The target is a retrotransposon gag domain-containing protein from Austropuccinia psidii MF-1.

Target sequence: MKVLEFFDGTQPFKVRSFIQSCQLIFHNDPENFSQDGKKVLYATSFLIGRAAKWIEPYLPNLTNQDPNYLLNSWKLFESQLLTLFGDPSEVRKAESELDSLRMKEGGNVLLYIA

Starting antibody Fv, numbered sequentially along each chain: VH: QVQLTESGPGLVAPSQSLSITCTVSGFSLSDFRLHWVRQPPGKGLEWLVVIIVEDHAQYNSALKSRLSISKDNSKSQVFLKMNSLQTDDTAMYYCARIRFNGYWGQGTTLTVSS VL: DIELTQSPATLSVTPGDSVSLSCRASQSVSDLLHWYQQKSHESPRLLIKYADELESGIPSRFSGSGSGTDFTLSINSVETEDFGMYFCQQSESLEYTFGGGTKLEIK

Predicted structure:
């Protein structure tokens, strides 16, 4: 059985490998991981240090059924993990590219609407 | 209501093995890590082991060769075994959900004496 | 592993005094330092998490401060129920460690 490494959030370059390892585990056991809530709880079991501190406030509310609640969405969990512990330059690059697109769309929208 | 209750043999002879059980209620063992910590009489706390989802465990490196941990999710029980007991293993043994609200059992006393 | 050194080993005080307890880590634990109270024949009770966050149900006379390697637990106007042992604990590493404790006793 593959052993998932603990993730402490201090090494940004490990974020993607942690996510990929989780996804491989989910793929190999689809019946156990048919729901995103199970995926997220499994991953949180391997969080320590800073990463554990981040997730702690969400754990008392395990019965929350809101699909936008962090523990109910693998996609949201993955996105927040990358944002909080990933490479800051990649986050800024993605934000800069989005702002550049909004600048072009804003100008085009004004011409388009006008 | 989160509760943790330890049970064990009380008195064990040197060189024998210890087996203690933590029974939990108010949460699922599949969702949370559980720790064992011991405290010799009149002394401080010593962390022993954490058991994680899917029976992965991390042990105190100084004691690893003598410790093993397992759980039964359907019975809500965690089992700690320690081999080759010595008199300095005499202590109060606690199971705890240390992170995420700090829940501790009342402890069970082990005395190692001939 | 990360050693936690608590000082002083014993504090003798009169109810109403204010006190400070020290915990020093052998390396940075950022703010991942927690404080526990343990009264005689009881299990530890979490007081402060993440250096300065008061746990629910803990009286406001308790407070924590510090970051990195130096941490302080403060009790403003000690009450008779506060006497006992106090431990710090770090969660920076997976191998948790505890300090040796400070005994708060009546003078």
């Amino acid at each position: 059985m593959k052993v998932l490494e603990f993730f402490d959030g201090t090494q940004p370059f490990k974020v993607r490998s942690f996510i990929q390892s989780c996804q491989l585990i989910f793929h190999n056991d689809p019946e156990n991981f048919s729901q995103d809530g199970k995926k997220v709880l499994y991953a949180t079991s391997f969080l320590i240090g800073r990463a554990a501190k981040w997730i702690e406030p969400y754990l008392p509310n395990l019965t929350n059924q809101d699909p936008n609640y962090l523990l109910n969405s693998w996609k949201l969990f993955e996105s927040q993990l990358l944002t909080l512990f990933g490479d800051p330059s990649e986050v800024r690059k993605a934000e800069s590219e989005l702002d550049s697109l909004r600048m072009k769309e804003g100008g085009n929208v004004l011409l388009y609407i006008a | 209501q989160v509760q943790l209750t330890e049970s064990g043999p009380g008195l064990v002879a040197p060189s024998q093995s210890l087996s203690i059980t933590c029974t939990v209620s108010g949460f699922s063992l599949s969702d949370f890590r559980l720790h064992w910590v011991r405290q010799p009489p009149g002394k401080g706390l010593e962390w022993l082991v954490v058991i994680i989802v899917e029976d992965h465990a991390q042990y105190n490196s100084a004691l690893k060769s003598r410790l093993s941990i397992s759980k039964d999710n359907s019975k809500s029980q965690v089992f700690l075994k320690m081999n080759s007991l010595q008199t300095d293993d005499t202590a109060m043994y606690y199971c705890a959900r240390i992170r995420f609200n700090g829940y501790w059992g009342q402890g069970t006393t082990l005395t190692v004496s001939s | 592993d990360i050693e936690l050194t608590q000082s002083p080993a014993t504090l003798s005080v009169t109810p109403g005094d204010s006190v400070s307890l020290s915990c020093r880590a052998s390396q940075s634990v950022s703010d991942l330092l927690h404080w526990y109270q343990q009264k005689s024949h009881e299990s530890p009770r979490l007081l402060i998490k993440y250096a300065d966050e008061l746990e629910s149900g803990i009286p406001s006379r308790f407070s924590g401060s510090g970051s990195g390697t130096d941490f302080t637990l403060s009790i403003n106007s000690v009450e008779t129920e506060d006497f006992g042992m106090y431990f710090c604990q770090q969660s920076e590493s997976l191998e948790y460690t505890f300090g040796g404790g400070t005994k708060l006793e009546i003078k």

All structures and binding changes here are computational predictions, not measurements.

## Round 1

Q: What happens when VH I52A and H56Q in CDR-H2 are combined with VH R99H and F100Y in CDR-H3?

A: Computed binding stays about the same, so the starting design remains the reference. VH A52 keeps target F6 and F46 but loses S45, while VH Q56 preserves the histidine's contacts. VH H99 has no steady partner, and VH Y100 trades a backbone hydrogen bond to target E56 for added packing on A52 and I55. Elsewhere, VH V50 meets target F6, and VL S91 forms a backbone hydrogen bond with target G49. Gains and losses may cancel.

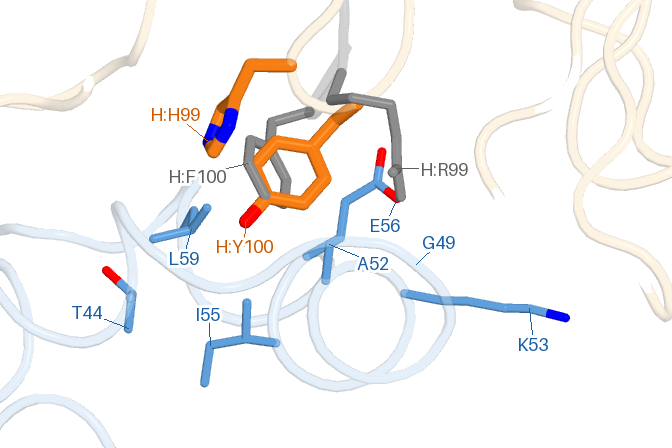
VH F100Y and R99H near target A52, I55, E56 and L59, with old side chains gray, new ones orange and target residues blue. Only one of the repeated predictions is pictured each time, with dashes for its possible hydrogen bonds; the text goes by what most predictions agree on, which may be fewer bonds.

## Round 2

Q: How does removing a negative charge in CDR-H1 with VH D31N affect the design?

A: It is predicted to bind about as well, and the mutation is not kept. The aspartate grazes target K38, L41, S45 and L62, whereas asparagine rests against L62. The charge seems to contribute little here.

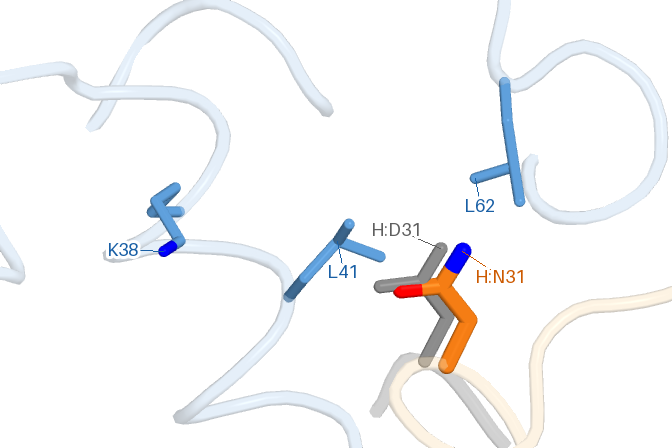
VH D31N with target K38, L41 and L62.

## Round 3

Q: VH F100N replaces a CDR-H3 ring with a small amide. What follows?

A: The variant performs much like the reference in silico and is set aside. Packing against target E56 and L59 disappears, but the backbone hydrogen bond to E56 survives. The ring appears dispensable.

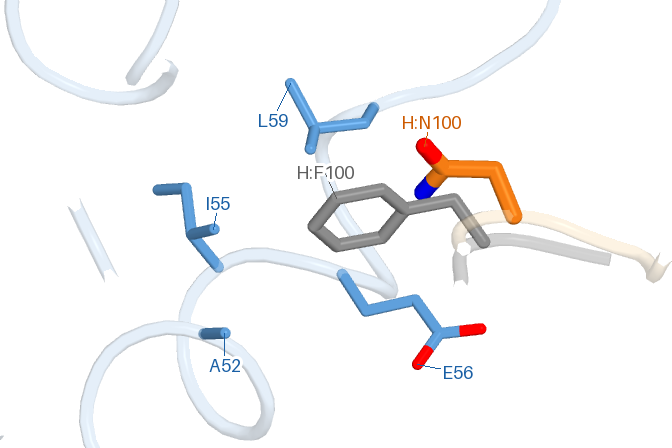
VH F100N beside target A52, I55, E56 and L59.

## Round 4

Q: What does VL Y50I do in CDR-L2?

A: The variant is expected to be a far weaker binder and is rejected. Tyrosine lies against target K53 and E56 and hydrogen-bonds to E56. Isoleucine has neither the flat ring nor the hydroxyl, which plausibly explains the loss, although the variant cannot be placed reliably on the target.

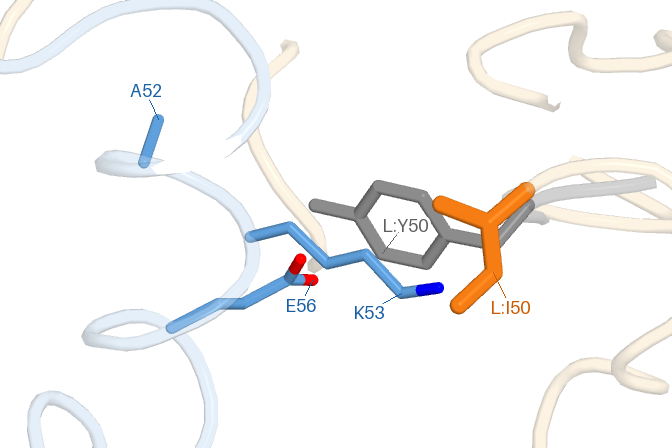
VL Y50I laid onto the reference pose, with target A52, K53 and E56.

## Round 5

Q: Does lengthening a polar CDR-H1 side chain with VH S30Q matter?

A: Computed binding hardly moves, and the reference stands. Serine and glutamine both only brush target K38, suggesting a peripheral position.

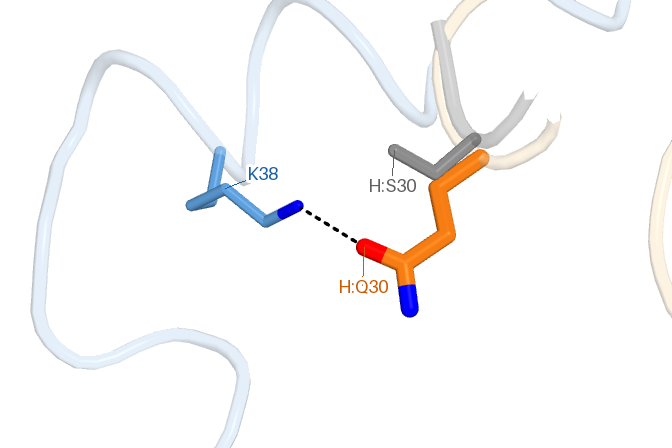
VH S30Q with target K38.

## Round 6

Q: How does the design fare with VH R99Q, which removes a positive charge from CDR-H3?

A: By the model it is about as likely to bind, so arginine stays. The arginine makes only glancing contact with target A52 and E56. Glutamine hydrogen-bonds to the backbone of target T44, but that bond may merely repay the cost of taking an amide out of water.

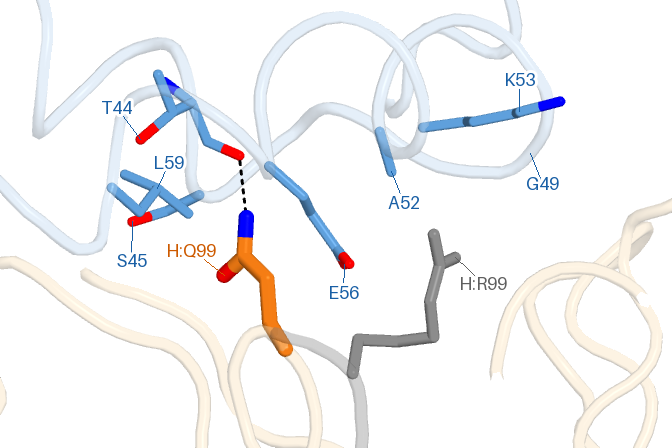
VH R99Q among target T44, A52, E56 and L59.

## Round 7

Q: What comes of a smaller, more polar ring in CDR-H3, VH F100H?

A: Predicted binding is essentially unchanged, and the mutation is dropped. Histidine still leans on target E56 but loses the backbone hydrogen bond to it and the contact with L59. Even the bond preserved in round 3 seems optional.

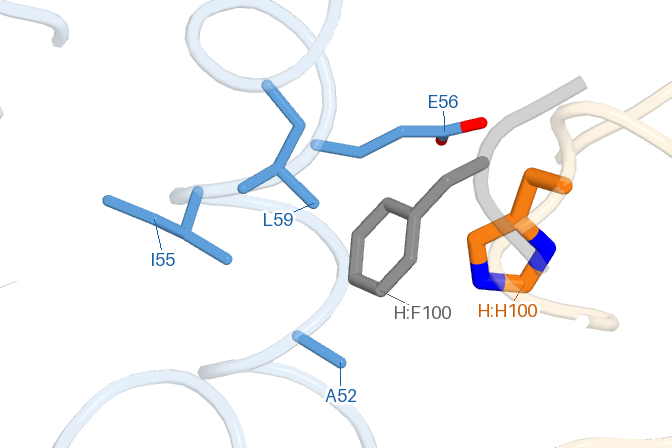
VH F100H near target A52, I55, E56 and L59.

## Round 8

Q: VL L32F puts an aromatic ring in CDR-L1. What is the result?

A: The variant underperforms in silico and is discarded. Leucine fits against target G49 and K53, while the phenylalanine variant has no dependable pose. Glycine lets a partner come close to the target backbone, so there may be too little room for a rigid ring.

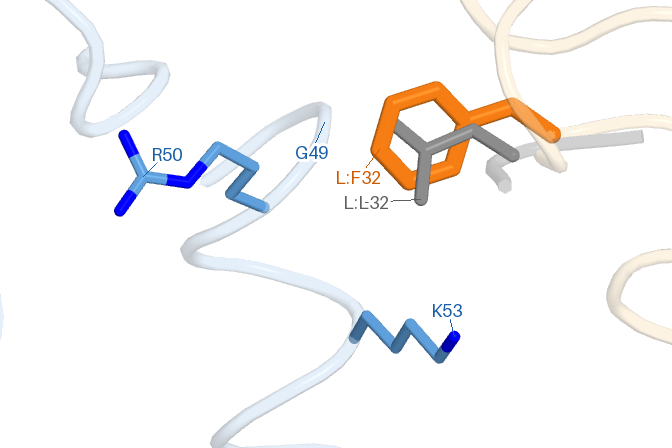
VL L32F with target G49, R50 and K53.

## Round 9

Q: What if an aromatic ring goes into CDR-H3, as VH R99F?

A: Computed binding goes up, and this becomes the reference. Where arginine only skimmed target A52 and E56, phenylalanine packs against A52. A nonpolar ring probably suits that small hydrophobic side chain better than arginine, glutamine or histidine does. The backbone bond between VL S91 and target G49 also appears, though it came with no net gain in round 1.

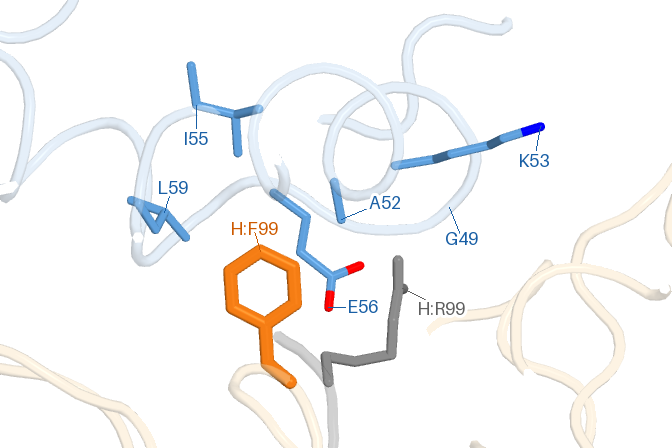
VH R99F among target A52, I55, E56 and L59.

## Round 10

Q: With VH F99 in place, what does trimming one carbon from CDR-H2 by VH I52V do?

A: The design is predicted to bind better, and the mutation is carried forward. In the reference, isoleucine contacts target F6 and F46. Valine holds both and adds S45. The shorter branch may let the loop settle more comfortably, but the contacts alone do not establish the cause.

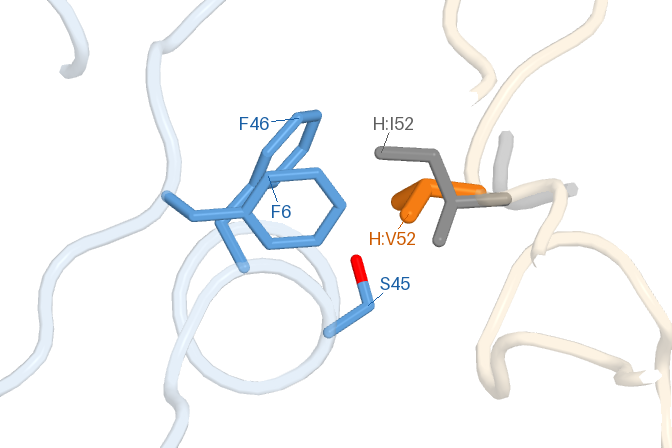
VH I52V with target F6, S45 and F46.

## Round 11

Q: How does CDR-L3 respond to the polar substitution VL L94Q?

A: The variant is less likely to bind, by the model, so leucine is retained. Both side chains sit against target F6 and I48. With the partners unchanged, the likely difference is chemical: these hydrophobic side chains offer an amide no hydrogen bonds to replace those it makes with water.

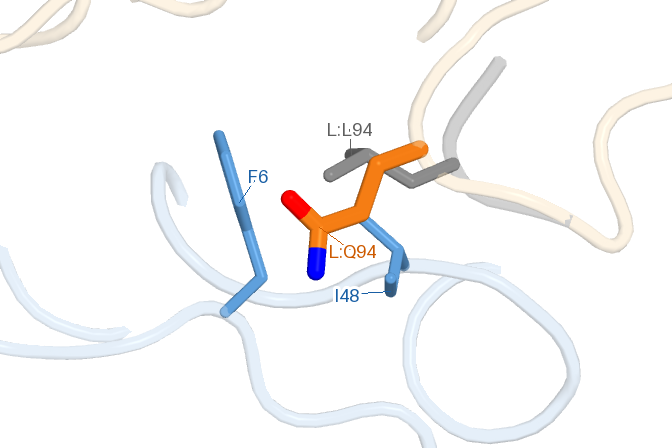
VL L94Q beside target F6 and I48.

## Round 12

Q: What is the effect of shortening a CDR-H3 side chain with VH N101S?

A: Computed binding holds level, and the reference is unchanged. Asparagine and serine each make only faint contact with target E56, so little seems to depend on this side chain.

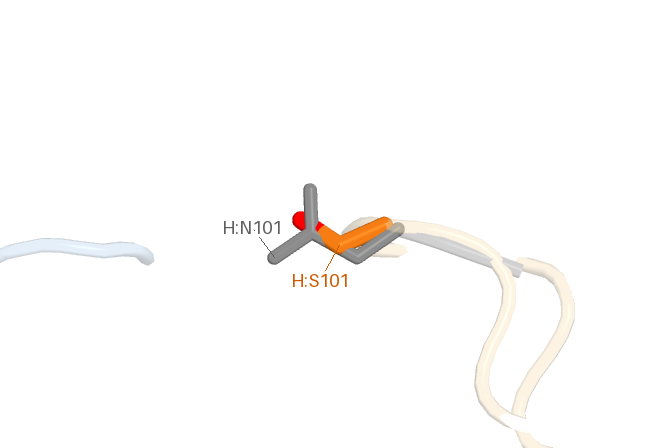
VH N101S, with no target residue close enough to draw.

## Round 13

Q: VL E92K reverses a charge in CDR-L3. How does it fare?

A: It is predicted to bind worse and is not adopted. Glutamate and lysine alike just graze target G49, so the contacts do not explain the decline.

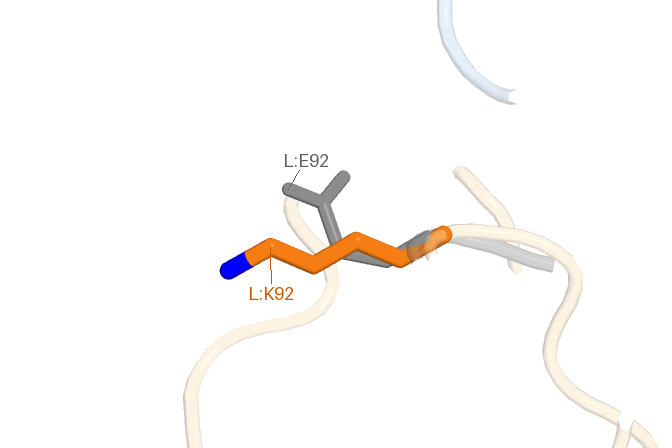
VL E92K, with no target residue near enough to show.

## Round 14

Q: What happens when VH F100G removes a CDR-H3 side chain altogether?

A: The variant roughly matches the reference in silico and does not replace it. Phenylalanine by now rests on target L59 and P60, whereas glycine scarcely reaches E56. VH V52 also loses target S45. Neither the ring nor that serine contact appears essential.

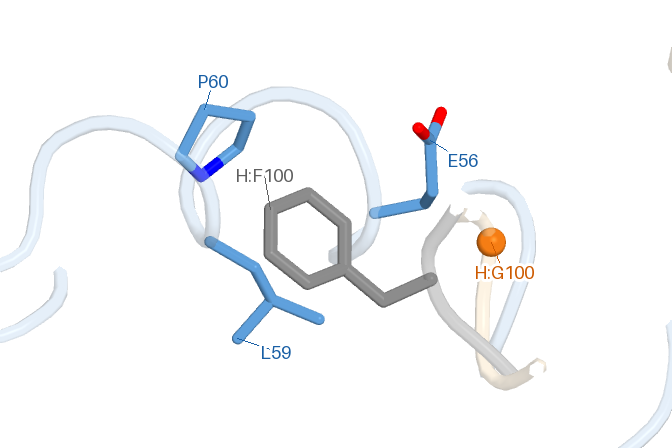
VH F100G with target E56, L59 and P60.

## Round 15

Q: What do VH D31N (CDR-H1), VH E54G (CDR-H2), VL L32V (CDR-L1) and VL E92K (CDR-L3) do together?

A: The combination is expected to be a stronger binder, and all four enter the reference. VH N31 gives up the aspartate's salt bridge to target K38 but stays on L41. VH G54 brushes target Y42, where glutamate had no steady partner. VL V32 keeps target G49 and exchanges K53 for R50, while VL K92 lightly touches target D8 and I48 as well as G49.

VH R33 and V53 gain packing on target S45, and VH V53 adds a backbone hydrogen bond to it. Meanwhile VH H56 loses a hydrogen bond to the backbone of target L4, and VL L94 loses target I48. A closer fit around target S45 may outweigh these losses, but no single mutation can take the credit. Alone, on earlier references, VH D31N was neutral and VL E92K unfavorable.

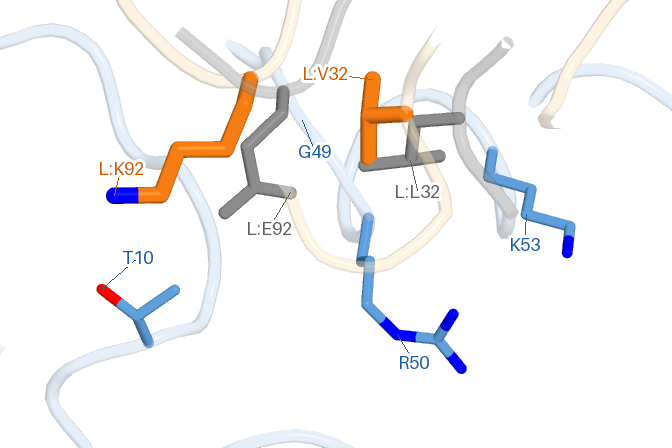
VL L32V and E92K with target T10, G49, R50 and K53.

## Round 16

Q: What do VH F32I (CDR-H1), VH V52I (CDR-H2), VH F100L (CDR-H3) and VL S93H (CDR-L3) yield as a set?

A: Computed binding goes down sharply, and none is kept. In the reference, VH F32 covers target L59 and L62, VH V52 meets target F6, S45 and F46, VH F100 lies on target L59 and P60, and VL S93 skims target I48. The variant has no trustworthy pose to compare. Undoing round 10 and losing the VH F32 ring are plausible causes, since VH position 100 has been tolerant, but the effects cannot be separated.

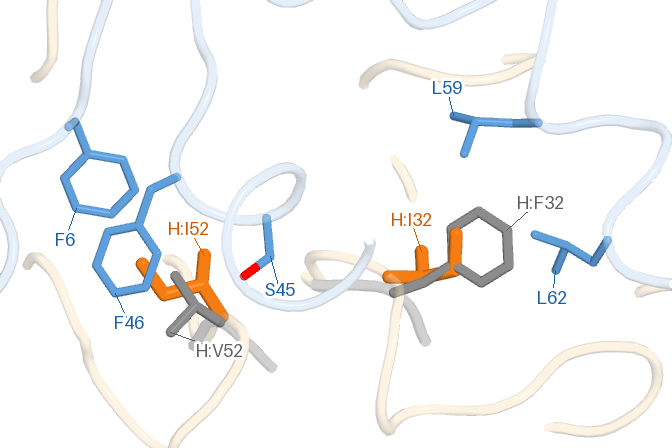
VH V52I and F32I laid onto the reference pose, with target F6, S45, F46, L59 and L62.

## What the target wants

The best design is that of round 15, predicted to bind far better than the start and with a confidently modelled interface. It carries VH D31N, I52V, E54G and R99F, plus VL L32V and E92K.

Final sequence: VH: QVQLTESGPGLVAPSQSLSITCTVSGFSLSNFRLHWVRQPPGKGLEWLVVIVVGDHAQYNSALKSRLSISKDNSKSQVFLKMNSLQTDDTAMYYCARIFFNGYWGQGTTLTVSS VL: DIELTQSPATLSVTPGDSVSLSCRASQSVSDVLHWYQQKSHESPRLLIKYADELESGIPSRFSGSGSGTDFTLSINSVETEDFGMYFCQQSKSLEYTFGGGTKLEIK

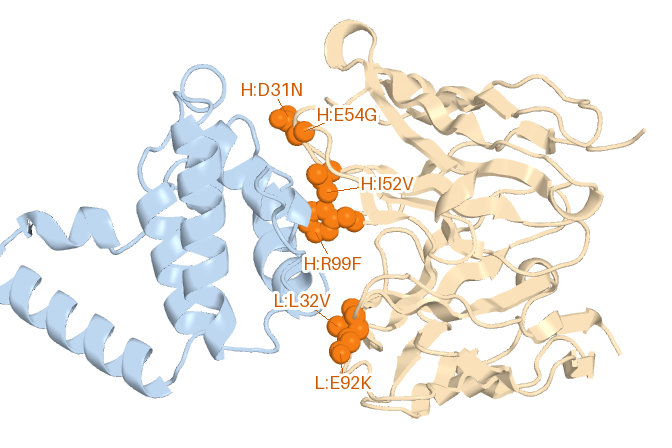
The final complex, with the target pale blue, the binder pale orange and side chains that differ from the start as orange spheres.

The predictions favor hydrophobic side chains on two patches. One takes phenylalanine at VH 99, which ends up against target T44, A52, I55, E56 and L59, with VH F32 nearby on target L59 and L62. The other, around target F6 and F46, prefers a compact valine at VH 52 and leucine at VL 94.

Polar contacts complete the modelled site. VL Y50 supplies a ring and a hydrogen bond at target E56, which also pairs with VL K49. VL D31 forms salt bridges with target R50 and K53, and VL E53 with target K53. VH R33, VH V53 and VL S91 hydrogen-bond along the target stretch from S45 to G49.

The predictions argue against isoleucine at VL 50, a bulky ring at VL 32, an amide at VL 94 and VL E92K on its own. VH 30, 100 and 101 tolerate the single mutations tried, without gain.